# Fitting a nanobody to a transposase-family protein

The surface this nanobody covers has an N-terminal loop, a hydrophobic patch on neighbouring helices, and a polar area bearing arginines. It belongs to a Gammaproteobacteria protein annotated as "transposase and inactivated derivative", possibly a single domain of it.

Target: MDNFKNTDFNALARSQTSIQMKMRLLALAHFQDGKSRTQISQFLKVSRTSVNKWVHVYLTEGLAGLQEKPRTGSTHIY

Starting nanobody: QVQLAETGGGLVQPGGARTLSCAASESSVSKYVMGWYRQAPGKPRELVAEIYRSGDLDYGDSLKGRFTISRDNAANTVNLQMNNLAPEDTALYYCNAIPLRRYLIRPYWGQGTQVTVSS

The predicted pose of the binder on its target:
Amino acid sequence: MDNFKNTDFNALARSQTSIQMKMRLLALAHFQDGKSRTQISQFLKVSRTSVNKWVHVYLTEGLAGLQEKPRTGSTHIY
Amino acid sequence: QVQLAETGGGLVQPGGARTLSCAASESSVSKYVMGWYRQAPGKPRELVAEIYRSGDLDYGDSLKGRFTISRDNAANTVNLQMNNLAPEDTALYYCNAIPLRRYLIRPYWGQGTQVTVSS
């Protein structure tokens, strides 16, 4: 079963209104560019635990896994 | 496509050490983000160690210091040195390769090698 497709993570991130989804997709964009999980956490100012979770979910479930997130409130990004 | 074969598993006494080896064929390990993952009975698969093309490393939580990943480009292998093993390290250990290709993250997995730590 192949849950993995050619994906332009930067373009997907730009199209998202949710900052949570943007961060997850940007993390995967950096990972695809060969950045380590530690480097990604530093670039995005998020915990290494979060980066590990997002990368792990992607490696196991593909893009669908990233879209299952709890949302605690609205953040408006203009 | 890269083919991965893990070796080095087996029965180890508590406190012991073991080196796992992942031999790649059909492609060079240098083209991939290479890693080791493990899955204990009844638990999800988890990252043990990862080595990037740059040589940068990442380790799973609480495993840093006991486990060391290294890459041998000449032998086309990626190795995991495990020290001070405990029963909680008992798991099936998988080698993993992730190609750096345009717009694609697709992991390739080996079949795994069992490490069992018991008295």

None of these binders has been made or tested; structures and outcomes alike are predictions. Numbering is sequential along each chain, not by an antibody scheme. Each candidate is built on the best design so far, and its edits are kept only where stated.

## The CDR3 and CDR2 loops

Problem: The binder's CDR3 Pro107 rests on the target's Phe4 and Leu59. Is predicted binding lower or higher after P107F?

Solution: Far lower, and no reliable pose emerges. Proline's compact, rigid ring may hold the loop in a shape that fits.

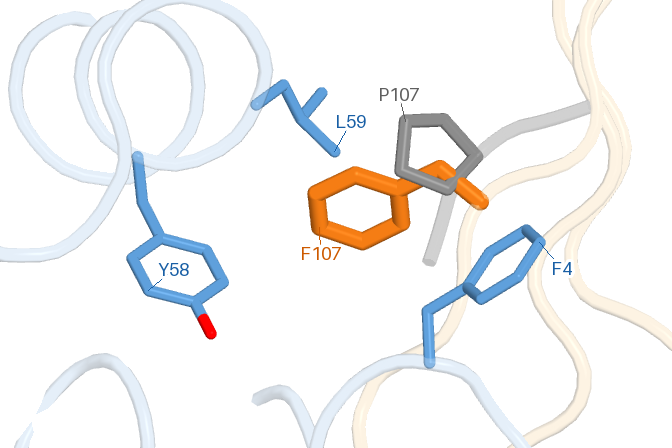
P107F near the target's Phe4, Tyr58 and Leu59, with the old side chain gray, the new one orange and target residues blue. These views use one predicted model apiece and draw its polar contacts as dashes; the text counts only contacts that most of the models share.

Problem: CDR3's Tyr103 lies along the target's Asn6, Thr7 and Asp8, its backbone hydrogen-bonding to Thr7 and Gln32. Following Y103Q+P107L, which also replaces that proline, how does the candidate compare?

Solution: It is predicted to bind far worse and cannot be placed confidently. Losing proline may contribute, but neither edit is isolated.

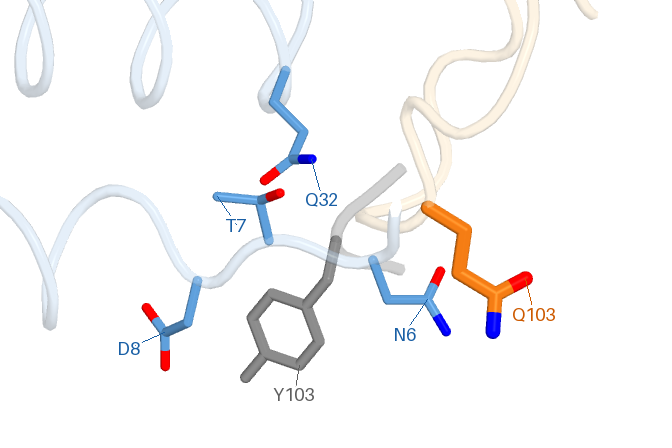
Y103Q, laid onto the earlier pose, beside the target's Asn6, Thr7, Asp8 and Gln32.

Problem: CDR2's Asp58 hydrogen-bonds to the target's Arg37 and Thr38 and forms a salt bridge with Arg48. Which way does predicted binding move with D58Q?

Solution: Sharply downward, with no dependable pose. Neutral, longer glutamine probably cannot reproduce the carboxylate's network.

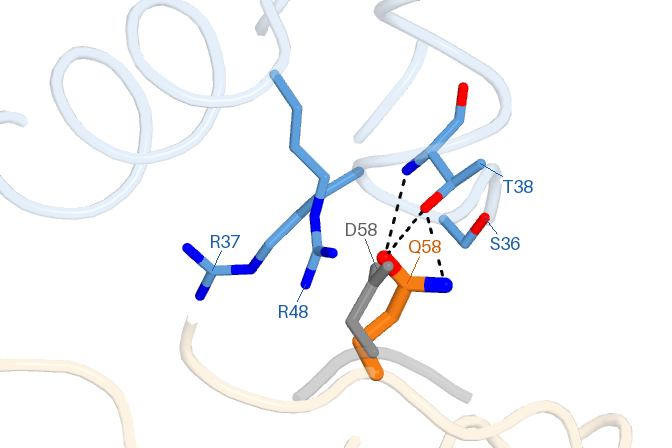
D58Q beside the target's Arg37, Thr38 and Arg48.

## CDR3 along the target's N-terminal segment

Problem: In CDR3, Arg101 grazes the target's Gln32, while Ile105 nestles among Phe9, Phe31, Gln32 and Tyr58. Is predicted binding lower or higher after R101T+I105M?

Solution: Essentially the same, so neither edit is kept. Thr101 has no lasting contact, Met105 adds the target's Leu28, and the binder's Leu104 reaches Phe4. Extra contacts need not bring a gain.

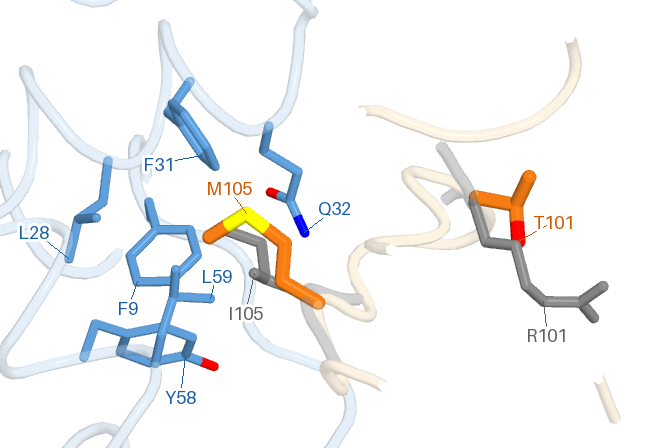
R101T+I105M near the target's Phe9, Leu28, Phe31 and Gln32.

Problem: The binder's Tyr103 lines the target's loop from Asn6 to Asp8. Following Y103L, how does the candidate compare with the best design so far?

Solution: It is predicted to bind better, and Y103L is carried forward. Leu103 keeps the packing and the backbone bond to Thr7, though not the one to Gln32. A smaller hydrophobe may fit more comfortably, but the contacts do not explain the gain.

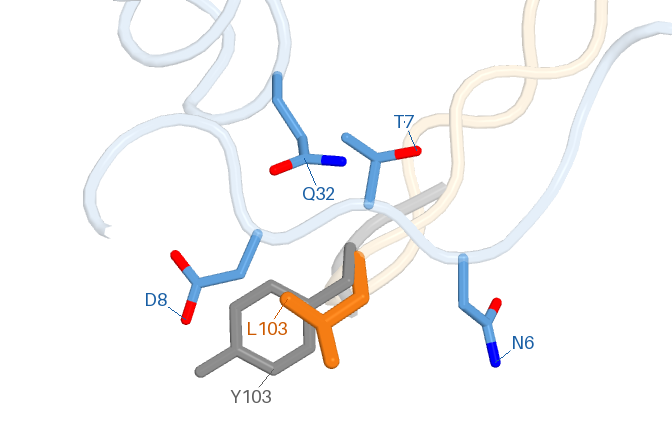
Y103L against the target's Asn6, Thr7 and Asp8.

Problem: CDR3's Leu104 leans on the target's Lys5. Which way does predicted binding move with L104I?

Solution: Steeply downward. Ile104 meets the target's Asn6 instead. Branching next to the backbone may sit awkwardly in the loop as it stands.

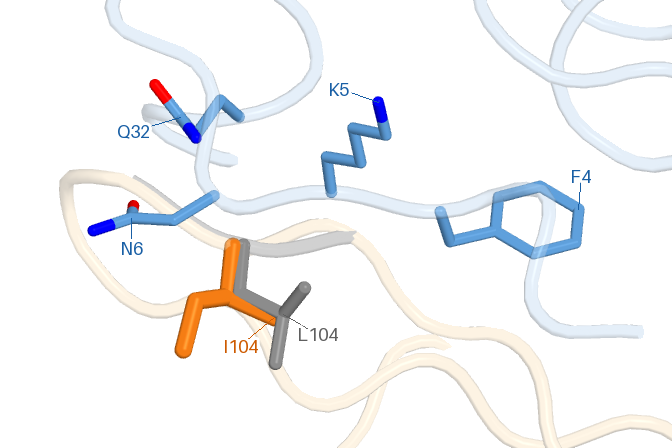
L104I near the target's Lys5 and Asn6.

Problem: The binder's Leu103 covers the target's Asn6 to Asp8, and Pro107 meets Phe4 and Leu59. Is predicted binding lower or higher after L103G+P107V?

Solution: Far lower. Gly103 bonds to the backbone of Lys5 and Asn6 instead of Thr7, and Val107 keeps only Leu59. The binder's Ile105 loses Phe31, and its Arg106 loses a hydrogen bond to Phe4, suggesting that the loop slips.

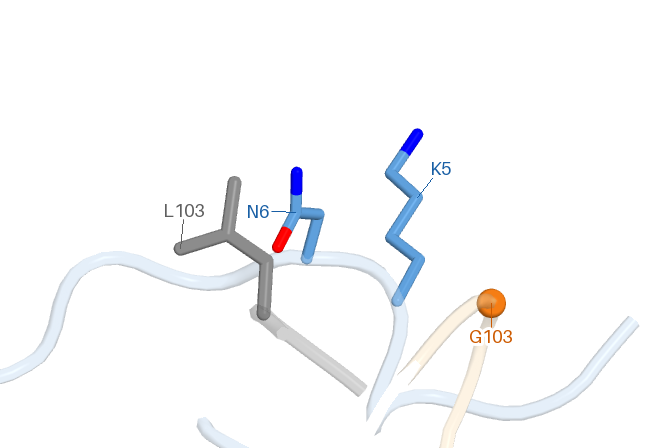
L103G by the target's Lys5 and Asn6, with the old binder laid onto the new pose.

Problem: Following P107V alone, at the binder's contact with the target's Phe4 and Leu59, how does the candidate compare?

Solution: It is predicted to bind far worse. Val107 loses Phe4, and neighbouring Arg106 loses its salt bridge to the target's Asp2 and its bond to Phe4's backbone. Proline probably positions that arginine.

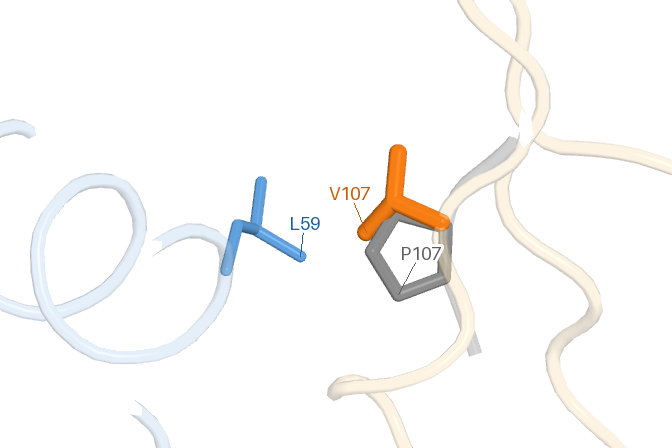
P107V by the target's Leu59, with the old binder laid onto the new pose.

## Around the target's Gln32 and Arg37

Problem: The binder's Asp58 engages the target's Arg37, Thr38 and Arg48, while Arg101 skims Gln32. Which way does predicted binding move with D58G+R101H?

Solution: Far downward, leaving the pose uncertain. Loss of the carboxylate is the likely cause, given D58Q, though R101H may contribute.

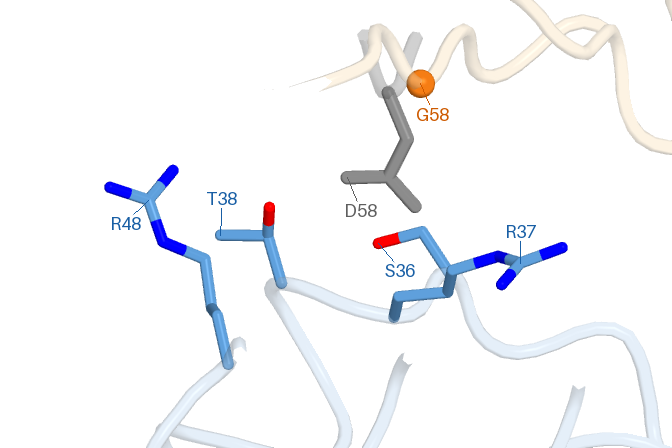
D58G beside the target's Arg37, Thr38 and Arg48.

Problem: CDR3's Leu100 sits against the target's Phe31 and Gln32. Is predicted binding lower or higher after L100V?

Solution: Lower. Val100 retains only Gln32, and the binder's Leu103 stops packing against Thr7. In this version of the loop, valine seems too short to reach Phe31 well.

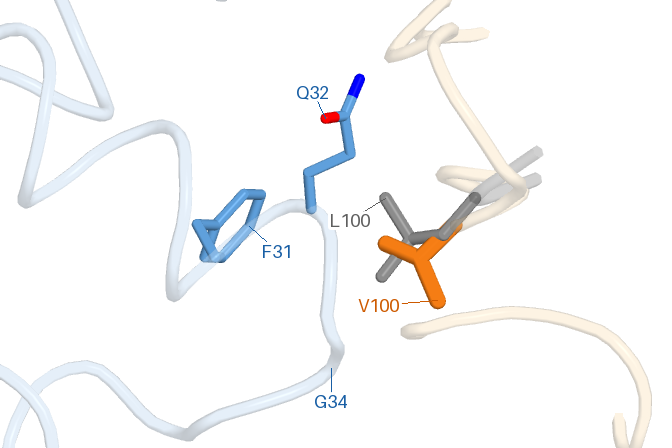
L100V near the target's Phe31 and Gln32.

Problem: The binder's Leu100 and Ile105 share the target's Phe31 and Gln32, with Ile105 also touching Phe9 and Tyr58. Following L100V+I105L, how does the candidate compare?

Solution: It is predicted to bind far worse. Leu105 keeps those partners, but Val100 only brushes Gln32, and Leu103 again loses its Thr7 packing. I105L appears to deepen valine's cost here.

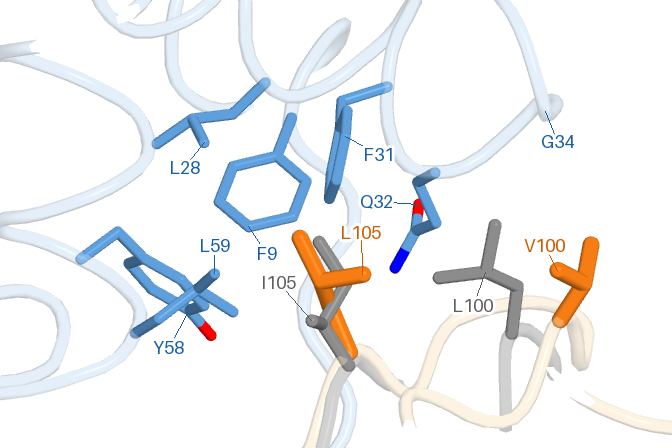
L100V+I105L among the target's Phe9, Phe31, Gln32 and Tyr58.

Problem: L104G removes the binder side chain resting on the target's Lys5. Which way does predicted binding move?

Solution: Downward. Gly104 scarcely reaches the target's Asn6 and Gln32, and Arg106 loses its hydrogen bond to Phe4. Glycine may loosen the loop.

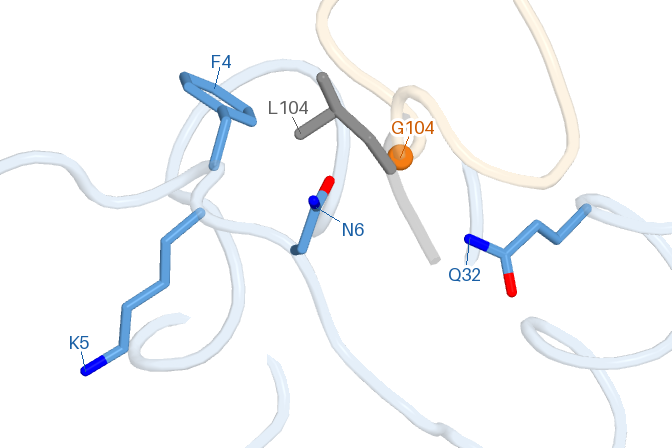
L104G near the target's Phe4, Lys5, Asn6 and Gln32.

Problem: The binder's Leu100 contacts the target's Phe31 and Gln32, and Leu104 contacts Lys5. Is predicted binding lower or higher after L100V+L104I?

Solution: Lower. Val100 only grazes its partners, and Ile104 shifts to Asn6. The drop is milder than with L104I alone, hinting that these positions influence each other.

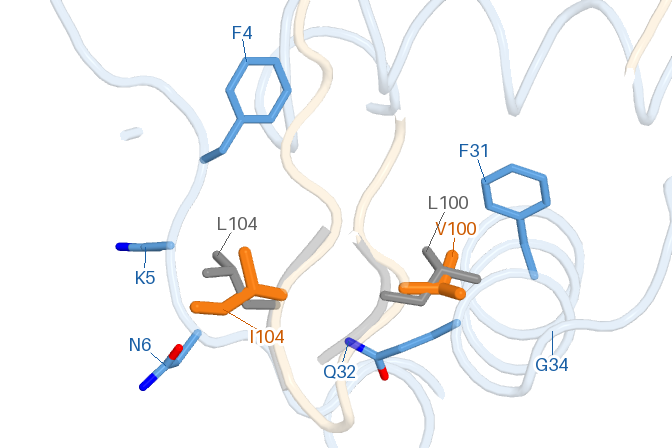
L100V+L104I near the target's Lys5, Asn6, Phe31 and Gln32.

Problem: CDR3's Pro99 makes no persistent target contact, while Leu104 touches the target's Lys5. Following P99A+L104I, how does the candidate compare?

Solution: It is predicted to bind better, and both edits join Y103L. Ala99 has no stable contact either, and Ile104 again meets Asn6. Since L104I alone does badly, P99A makes the difference in this pairing, perhaps by freeing the backbone to accommodate isoleucine.

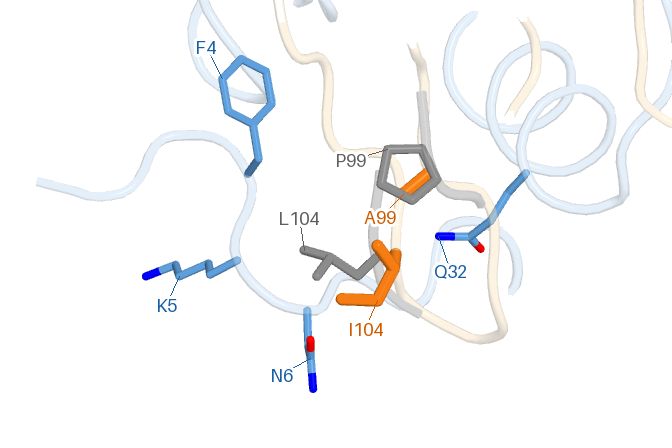
P99A+L104I with the target's Phe4, Lys5, Asn6 and Gln32.

## Around the target's Phe31, Leu59 and Phe4

Problem: CDR2's Asp56 now lightly touches the target's Ser36 and Gln39, and CDR3's Ile98 covers Phe31 and Leu59. Which way does predicted binding move with D56S+I98N?

Solution: Sharply downward, with no trustworthy pose. Polar asparagine probably suits this hydrophobic patch poorly, but the two edits' effects cannot be separated.

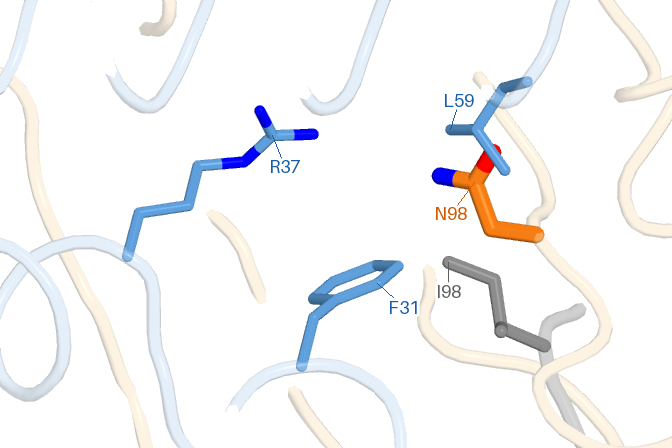
I98N near the target's Phe31, Arg37 and Leu59.

Problem: The binder's Leu100 now touches the target's Phe31, and Ile105 touches Phe9, Leu28, Phe31, Gln32 and Tyr58. Is predicted binding lower or higher after L100V+I105L on this background?

Solution: Higher, and both edits are kept. Val100 reaches Phe31 and Gln32, Leu105 retains all but Leu28, and Ile104's backbone gains a hydrogen bond to Gln32, although Leu103 loses its Thr7 packing. The same pair fares badly without P99A+L104I, so those edits plausibly reshape the loop.

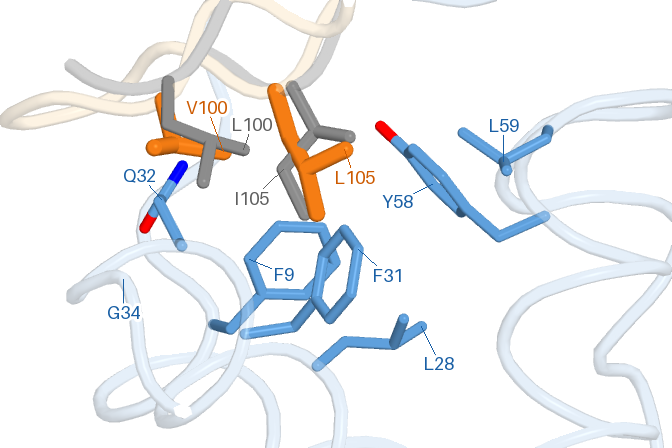
L100V+I105L among the target's Phe9, Leu28, Phe31, Gln32 and Tyr58.

Problem: The binder's Arg106 pairs with the target's Asp2 and holds Phe4, while Pro107 rests on Phe4 and Leu59. Following R106E+P107V, how does the candidate compare?

Solution: It is predicted to bind far worse, without a reliable pose. Glutamate may repel Asp2, but P107V alone is already costly on an earlier background.

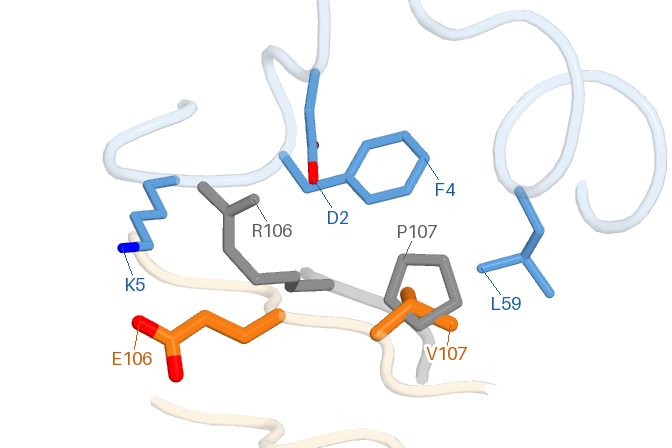
R106E+P107V near the target's Asp2, Phe4 and Leu59.

## The whole interface

The best design overall carries P99A+L100V+Y103L+L104I+I105L. It is predicted to bind far better than the start, with a confidently modelled interface.

Final nanobody: QVQLAETGGGLVQPGGARTLSCAASESSVSKYVMGWYRQAPGKPRELVAEIYRSGDLDYGDSLKGRFTISRDNAANTVNLQMNNLAPEDTALYYCNAIAVRRLILRPYWGQGTQVTVSS

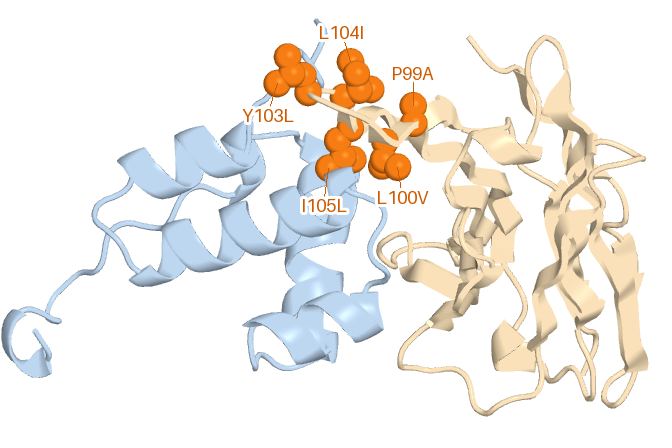
The final complex, with the target pale blue, the binder pale orange and changed side chains as orange spheres.

On the polar side, the predictions favor acidic binder residues facing the target's arginines: Asp58 with Arg48, and Glu50 with Arg37. The binder's Tyr37, Leu47, Tyr52 and Tyr59 support this area, though they, like Glu50, are never varied.

Over the target's Phe31 patch, they favor aliphatic side chains at binder positions 98, 100 and 105. Along its N-terminal loop, they favor Leu103 with its backbone paired to Thr7, Arg106 facing Asp2, and Pro107 against Phe4. Val100, Ile104 and Leu105 come out ahead only in loops containing Ala99, so they are best treated as a set.

The predictions argue against replacing Asp58 or Pro107 and against glycine at 104. Less certainly, because each comes with another edit, they also discourage glycine at 103, a polar residue at 98 and an acid at 106.